Fitting a nanobody to FtsE

An arginine on one helix of FtsE, the ATP-binding protein of bacterial cell division, sat in mixed company at the start of this design run. The nanobody modelled against it surrounded that one side chain with a leucine, a tyrosine, an oppositely charged glutamate and a like-charged lysine. Nothing here was measured experimentally: all structures and binding effects are computational predictions.

The target sequence: MIRLADIHKVYPARRGSPAHPALKGISLEVGKGEIFGIIGRSGAGKSTLLRCINLLETPSSGTVTVDGTDVTALARRDLPLFRRRLGMVFQHFNLLSSRTVYDNVALPLELAGAGKAEIARAIDPLLPLVGLEDKRDRYPAELSGGQKQRVGIARALASSPSVVLCDEVTSALDPETTRQILALLRDINARLGLTMVVITHEMKVVKALCDRVAVMDQGAIVEEGPVSSLFAAPRHETTRSLLADEFIDLPIREAVHA

The starting nanobody: ELQLVESGGGLVQAGGSLTVSCAASGSISDFRKMGWSRQAPGKERELVAEINAIGLTYYADTVKGRFTISRDNAKNTLYLQMNSLKPEDTAMYYCAAEPKGVPPGRGYDYWGQGTQVTVSG

Predicted complex (target, then binder):
């Protein structure tokens, strides 16, 4: 589904800032129907890598292949059309406050020039899929954070994408809502066989959702493999540090306080 | 070039069932959506059912609950299971597809030649 071959990205020096090698030879493959995690600390290059995959950034060198297409070889005029084959789900939802749930979900098809009948046929099954059938005419201000993220997920699916890119999609949510959104994404993957790439800094998200994971540090992949293997036998210091930070054994408030 | 070939049409008694099939010469996983349309004598072509690349479906109100669209990517085949058939379902049934590489909103780009379904009684 996705192949990255030796991806480098260097931002040139500007106005007193030195040149910045954001990606330092990234190679990875995401299988069809796979949920692939990309984890790392802030500044590890996850956002730059995501932008190379979704065609918002051009790598300095290397190739990106998505759904059998070498997207690094596309003409500049063809990038927006191909980008519509990628669904995006954002940490902060990016919903238009002046539009209903239905209109927000419909937006990618409207921008692509789809007619009202085609849009209605595409949206009718999406709202039940994400549990929002009774919220069609509501506005974002009337929704919980979890409901806003469900709108974002439905919007990401509106153009029948080849892959969905999830960018820190639970980081702004409370723990119960996080569990519900992760369960929804797992259900969508299981029912539809949808390929997903999940960008996160949280190992709990990787454990709950992903089949395989790549650990990024300072623009490079430092460890990669099945989630079960990575959790059972982490090899790299960065991986161990991420696990330790999230699962630190703090004094637990015992049942004596219940 | 992509070709769509329908089969499985025929004569069936009212209340009966029939499955029509559409074989594609290319991989059906390369389509953004596929669907079935029908045209009765003297009437305009009508979209009956549609399935998109992620497996979500649409049905016209006239067939909801009676017809089921499905696909088998391994066989490159689209199906329409038609149950509780009525004489009003008598029509030529056409398979149609839209590739992933084109802008949406133009309707289907590829059409088969059709298969006749006739419901008697």
């Amino acid at each position: 589904m996705i192949r990255l071959a030796d991806i480098h990205k260097v931002y040139p020096a500007r106005r007193g800032s030195p040149a910045h090698p954001a990606l330092k030879g990234i190679s990875l493959e995401v299988g069809k129907g796979e949920i692939f995690g990309i984890i790392g600390r802030s500044g590890a290059g996850k956002s730059t890598l995501l932008r190379c995959i979704n065609l918002l950034e051009t790598p300095s060198s290397g190739t990106v292949t998505v759904d059998g297409t070498d997207v690094t070889a596309l003409a500049r005029r063809d990038l927006p059309l191909f980008r519509r084959r990628l669904g995006m789900v954002f940490q902060h939802f990016n919903l238009l406050s002046s539009r209903t749930v239905y209109d927000n979900v419909a937006l990618p098809l409207e921008l692509a020039g789809a007619g009202k009948a085609e849009i209605a046929r595409a949206i009718d099954p999406l709202l039940p899929l994400v549990g929002l059938e009774d919220k069609r005419d509501r506005y974002p201000a009337e929704l919980s954070g979890g409901q806003k993220q469900r709108v974002g997920i439905a919007r990401a699916l509106a153009s029948s994408p080849s892959v969905v890119l999830c960018d820190e999609v639970t980081s702004a949510l409370d723990p119960e809502t996080t569990r519900q959104i992760l369960a929804l994404l797992r259900d969508i993957n299981a029912r539809l066989g949808l390929t997903m790439v999940v960008i996160t800094h949280e190992m709990k998200v990787v454990k709950a959702l992903c089949d395989r994971v790549a650990v990024m540090d300072q623009g490079a992949i430092v460890e990669e493999g099945p989630v079960s293997s990575l959790f059972a036998a982490p090899r790299h210091e960065t991986t161990r540090s991420l696990l330790a930070d999230e699962f630190i054994d703090l004094p637990i408030r015992e049942a004596v306080h219940a | 070039e992509l070709q769509l070939v329908e089969s499985g049409g025929g004569l069936v008694q009212a209340g009966g069932s029939l499955t029509v099939s559409c074989a594609a010469s290319g991989s059906i996983s390369d389509f953004r959506k596929m669907g079935w349309s029908r045209q009765a004598p003297g009437k305009e072509r009508e979209l009956v059912a549609e399935i998109n690349a992620i497996g979500l479906t649409y049905y016209a109100d006239t067939v909801k609950g009676r017809f089921t669209i499905s696909r088998d990517n391994a066989k490159n085949t689209l199906y329409l299971q038609m149950n509780s058939l009525k004489p009003e379902d008598t029509a030529m049934y056409y398979c149609a597809a839209e590739p992933k590489g084109v802008p949406p909103g133009r309707g289907y780009d590829y059409w088969g030649q059709g298969t006749q379904v006739t419901v008697s009684g």

Residues are numbered sequentially along each chain, without an antibody numbering scheme. The arginine was the target's R121, and its neighbours were the binder's L47, Y58, E50 and K33. In the first binding loop, CDR1, R32 and K33 formed salt bridges with target E118. CDR2 laid I54 and L56 on a leucine-rich patch of FtsE, while CDR3 reached target L81 and A112. Each round made one or two swaps in the working design, meaning the best nanobody so far, and was judged against it.

Round 1 tried N52F in CDR2, where the asparagine rested against target S160 and hydrogen-bonded to it. The variant was far inferior by the score and could not be placed reliably on FtsE. Phenylalanine is much larger and its ring cannot make that bond, so either crowding or the missing polar contact could have been responsible.

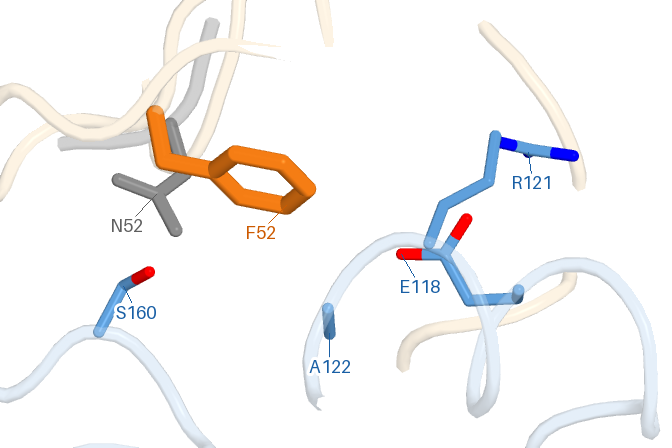
The N52F swap near target E118, R121 and S160, with the old side chain in gray, the new one in orange and target residues in blue. Dashes in these pictures mark polar contacts in a single prediction; the discussion ignores those that don't recur across predictions.

Round 2 paired Y58F with G105L. The binder's tyrosine lay against target R121, and the glycine's backbone hydrogen-bonded to target E118. By the score, this pair was far inferior, and no dependable binding arrangement emerged. Glycine permits backbone shapes that leucine resists, which may have mattered in CDR3, but the loss of the tyrosine hydroxyl could also have contributed.

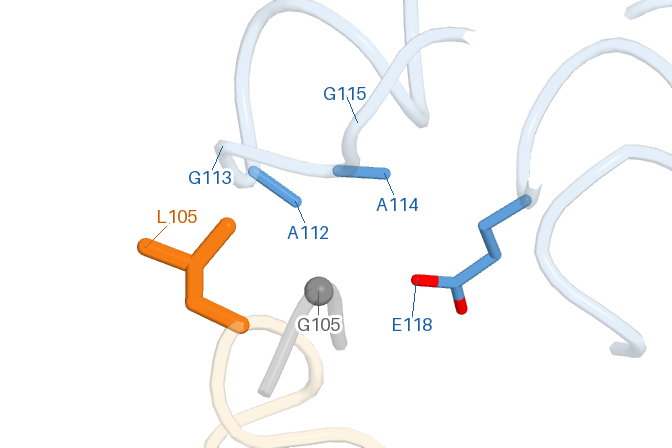
The G105L swap beside target A112, G113, A114 and E118.

In round 3, L56Y replaced a CDR2 leucine nestled among the target's P125, L126, L129 and L192. The result was far inferior by the score, with the nanobody's position left uncertain. That patch is all hydrocarbon, and it probably had little room for a longer, rigid ring tipped with a polar group.

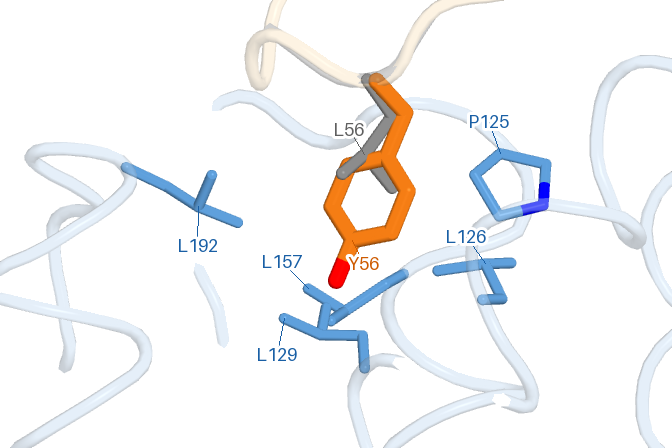
The L56Y swap among target P125, L126, L129 and L192.

Round 4 combined E50D and G105L, changing the glutamate that formed a salt bridge with target R121 and the glycine bonded to target E118. This proved far inferior by the score and gave no trustworthy complex. Aspartate keeps the charge but has less reach. G105L had now appeared in two poor variants, though never alone, so it remained only a suspect.

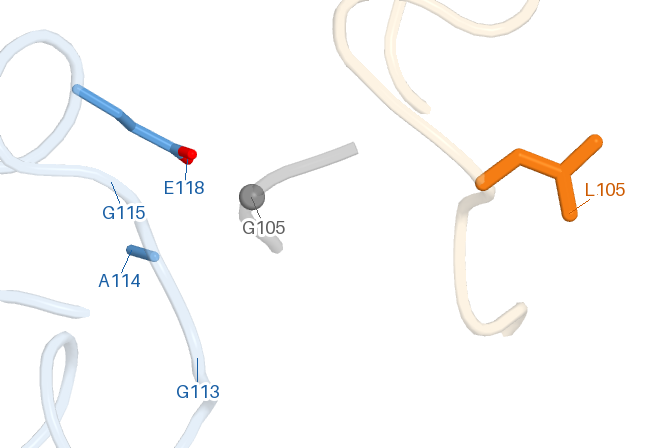
The G105L swap with target G113, A114, G115 and E118.

Round 5 made Y58I and P104Y, at binder residues that touched target R121 and A112 respectively. The variant was far inferior by the score, and the starting nanobody remained the working design. There were no reliable contacts to explain why. Removing a flat ring from the arginine and adding a bulky one to CDR3 were both plausible costs.

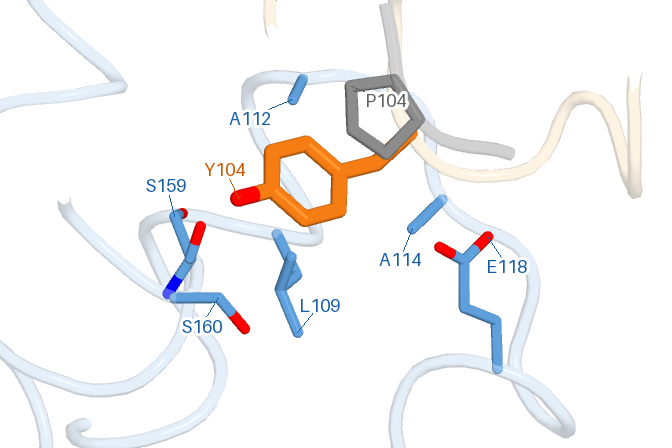
The P104Y swap near target L109, A112, A114 and E118.

Round 6 brought K100D and P103W into CDR3. The lysine had formed a salt bridge with target D67, and the proline had leaned on target L81. Together the swaps were superior by the score, and both entered the working design.

The binder's D100 now paired with target R85, while W103 spread across target R84, L109 and A112. Elsewhere, binder Y58 gained contact with target D124, I54 lost target L192, and G105 lost its bond to target E118. An acid suits a helix carrying adjacent arginines, and tryptophan offers a broad packing surface, but this round could not divide the credit.

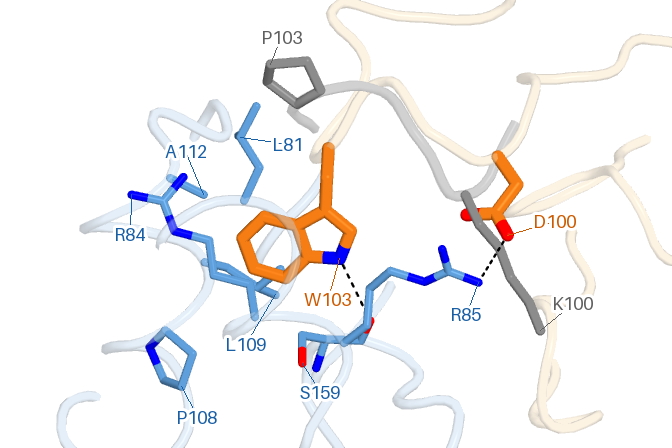
The K100D and P103W swaps with target L81, R84, R85, L109 and A112.

Round 7 tested L56H with Y58R. The leucine occupied the target's patch around L126, and the tyrosine lay on target R121 and D124. The pair came out far inferior by the score, without a settled placement. Histidine would bring polarity to a greasy surface and arginine would put positive charge beside R121, so either could have done the damage.

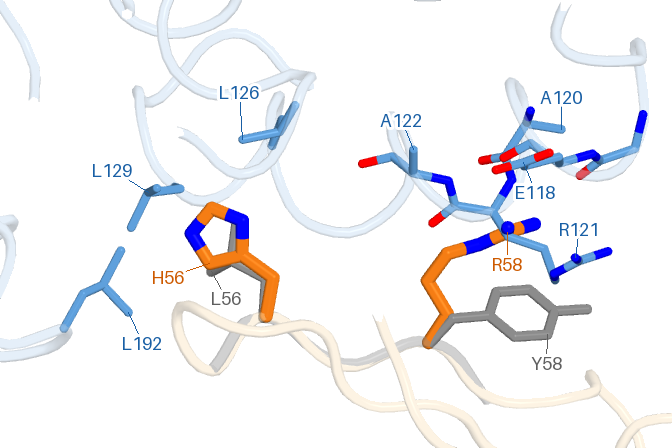
The L56H and Y58R swaps near target R121, L126, L129 and L192.

Round 8 made D100K, restoring the original lysine in place of the aspartate paired with target R85. By the score it was far inferior, and the complex was no longer predicted with confidence. With binder W103 present, the aspartate evidently mattered. The loop may now have held position 100 toward the target's arginines, which would repel a lysine.

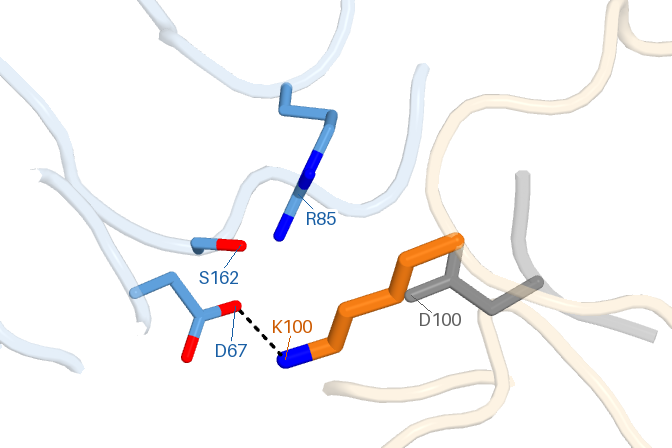
The D100K swap with target D67, R85 and S162.

In round 9, T57Y changed a CDR2 threonine that only grazed target P125. The variant was inferior by the score. The tyrosine made no more of that contact than the threonine had, and the neighbouring binder Y58 lost its packing on target D124. The extra bulk seems to have disturbed a neighbour while adding nothing itself.

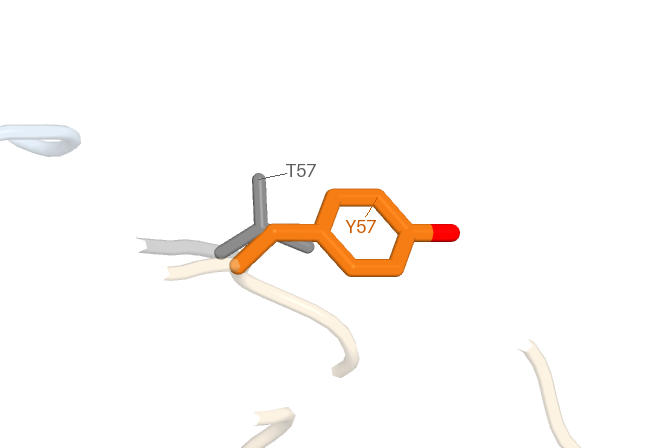
The T57Y swap, with no target residue near enough to be drawn.

Round 10 introduced V102L and W103L. The valine had no consistent partner, while the tryptophan covered target R84, L109 and A112. The score was about level, so the working design stayed as it was. Binder L102 reached target F82 and L103 settled on target L81, suggesting that two leucines could offer an alternative set of hydrophobic contacts of similar worth.

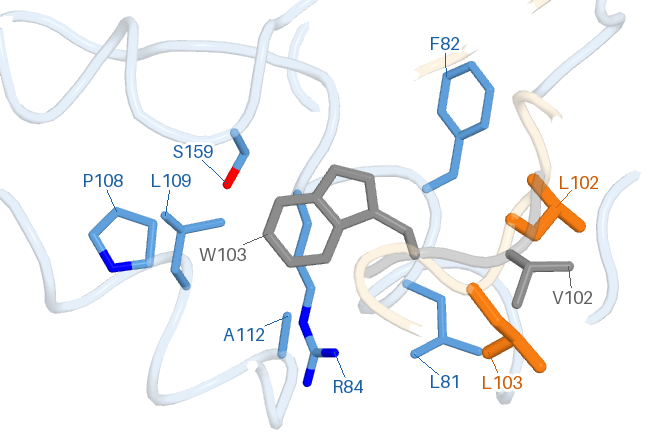
The V102L and W103L swaps with target L81, F82, R84, L109 and A112.

Round 11 joined T57Y to P104M. The threonine brushed target P125, and the proline sat against target A112 and G113. This combination was far inferior by the score and had no convincing docked position. T57Y had already been costly alone, and methionine may have added to the harm, but no contacts were available to show how.

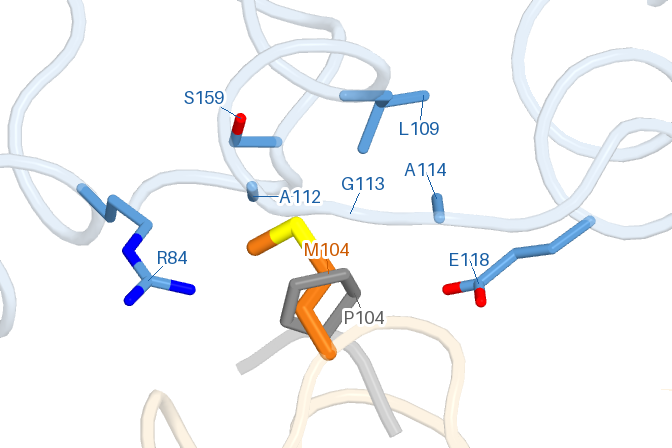
The P104M swap near target R84, A112, G113 and A114.

Round 12 made A53S and P104L, replacing an alanine that scarcely reached target S160 and the proline on target A112 and G113. The new design was superior by the score, and both swaps were carried forward.

Binder S53 hydrogen-bonded to the backbone of target S160. L104 packed against target R84, A112 and A114, and formed a backbone-to-backbone hydrogen bond with A112. Target R84 lost its contact with binder W103 but gained a salt bridge to D100 and hydrogen bonds to the backbones of G101 and V102. Replacing proline frees a backbone NH and loosens the chain, which may have let CDR3 settle around that arginine.

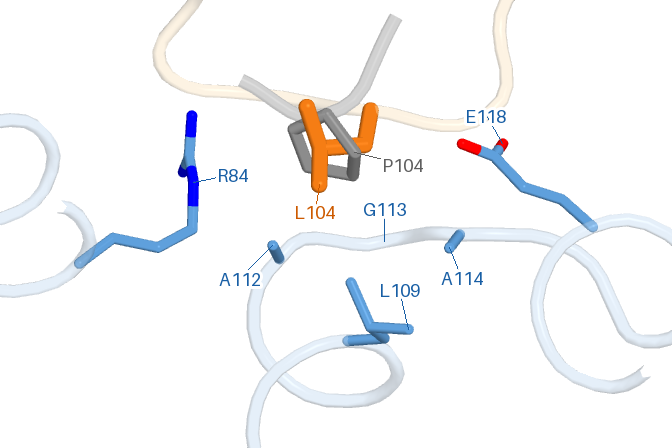
The P104L swap among target R84, L109, A112, G113 and A114.

Round 13 tried Y58W, at the CDR2 tyrosine lying on target R121 and D124. Tryptophan was superior by the score and joined the working design. It kept the same partners, so the gain probably came from a larger ring covering them more fully, as aromatic faces often do with arginine. Phenylalanine, isoleucine and arginine had only appeared here alongside other swaps, making this the clean comparison.

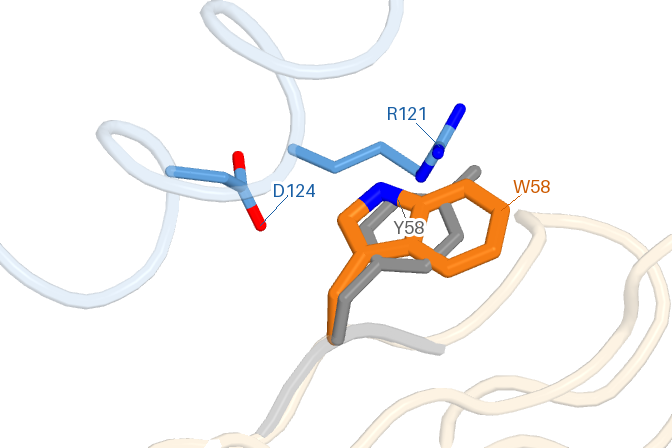
The Y58W swap beside target R121 and D124.

In round 14, D100Y replaced the aspartate that touched target L81 and formed salt bridges with R84 and R85. It was far inferior by the score. The tyrosine packed against target R85 and hydrogen-bonded to the backbone of S160, but the salt bridges were gone. Binder G101 and V102 also lost their bonds to R84, and W103 lost target G113. The acid appeared to help organise the whole loop.

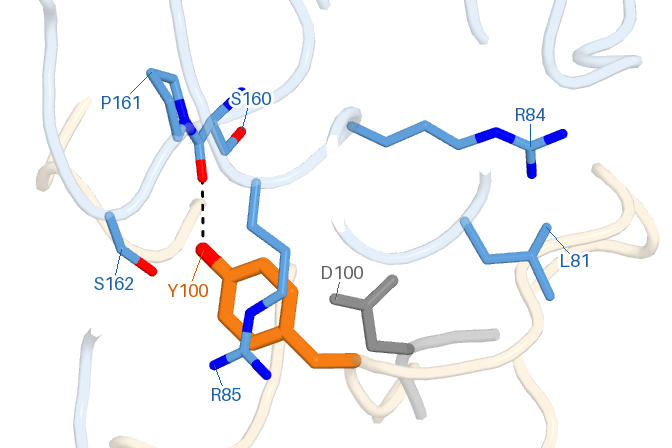
The D100Y swap with target L81, R84, R85 and S160.

Round 15 made S53A, removing the hydroxyl that bonded to the backbone of target S160. The score was essentially unchanged, and the serine stayed in the working design. Alanine made only glancing contact with S160, so that hydrogen bond seemed to be worth little. This pointed to P104L as the likelier source of the gain in round 12.

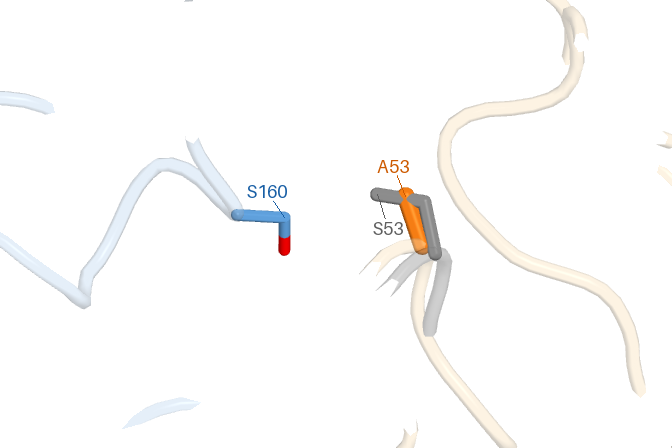
The S53A swap next to target S160.

Round 16 combined E50Y with S53L. The glutamate packed and paired with target R121, and the serine bonded to target S160. By the score the variant was far inferior, and its placement was unresolved. Losing the salt bridge was one likely cost. Leucine may also have crowded a position where small alanine and serine both fitted.

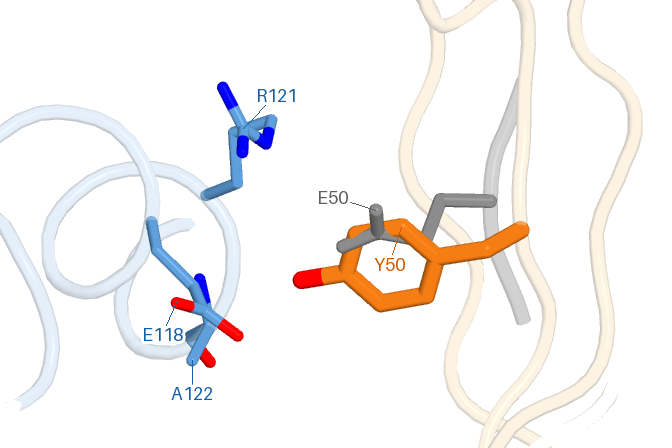
The E50Y swap near target E118, R121 and A122.

Round 17 tested E98R, reversing the charge of a CDR3 glutamate that lay close to the target's similarly negative E118. The swap was inferior by the score. The arginine found no lasting partner, and binder R32 left its salt bridge with E118, bonding to the backbone of target S159 and approaching the positive R85. Binder D30 came near the negative target D67, N52 lost its bond to target S160, and D100 lost its bridge to target R84. E98 may have been helping to position the binder's own positive residues.

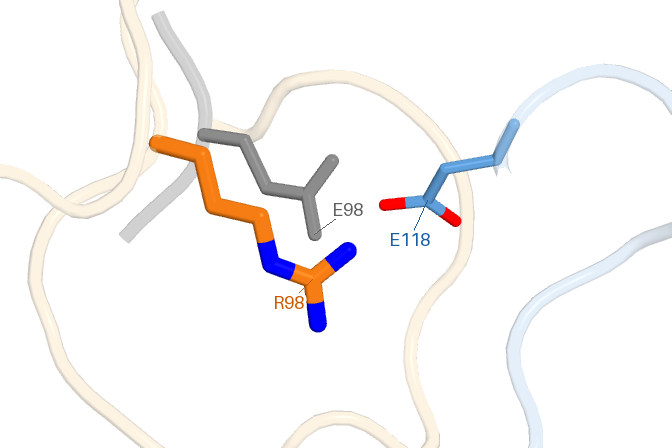
The E98R swap with target E118.

The best design overall was the one from round 13, carrying A53S, Y58W, K100D, P103W and P104L. It was far superior to the start by the score, and its interface was predicted with confidence.

Its sequence: ELQLVESGGGLVQAGGSLTVSCAASGSISDFRKMGWSRQAPGKERELVAEINSIGLTWYADTVKGRFTISRDNAKNTLYLQMNSLKPEDTAMYYCAAEPDGVWLGRGYDYWGQGTQVTVSG

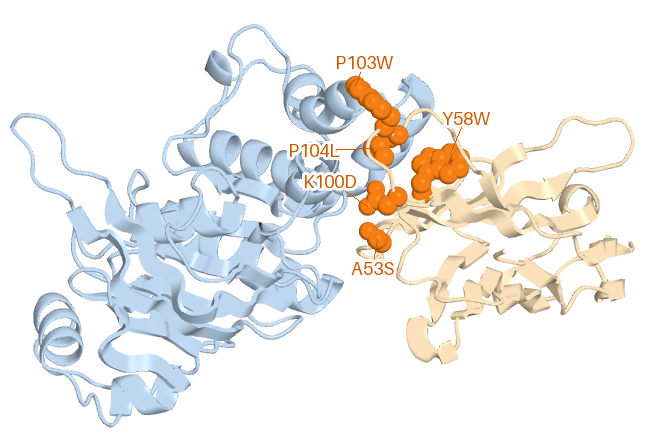
The whole final complex, with FtsE in pale blue, the nanobody in pale orange and the side chains that differ from the start as orange spheres.

The predictions favored a binder that caters to FtsE's arginines. At target R121, that meant glutamate at binder position 50 and a broad aromatic ring at 58, where tryptophan did best. At target R84 and R85, it meant aspartate at 100, supported by backbone hydrogen bonds from 101 and 102. Hydrophobic side chains suited the rest of that loop, with leucine at 104 and either tryptophan at 103 or leucines at both 102 and 103. The favored designs also kept R32 and K33 by target E118, a small polar asparagine at 52, and aliphatic I54 and L56 on the target's hydrophobic patch. Position 53 accepted alanine or serine.

The predictions argued against large rings at binder positions 52, 56 and 57, against giving up the acid at 100, and against arginine at 98, even though it removed an apparent repulsion. They also leaned toward keeping E50 and G105, although those positions were only changed in paired swaps.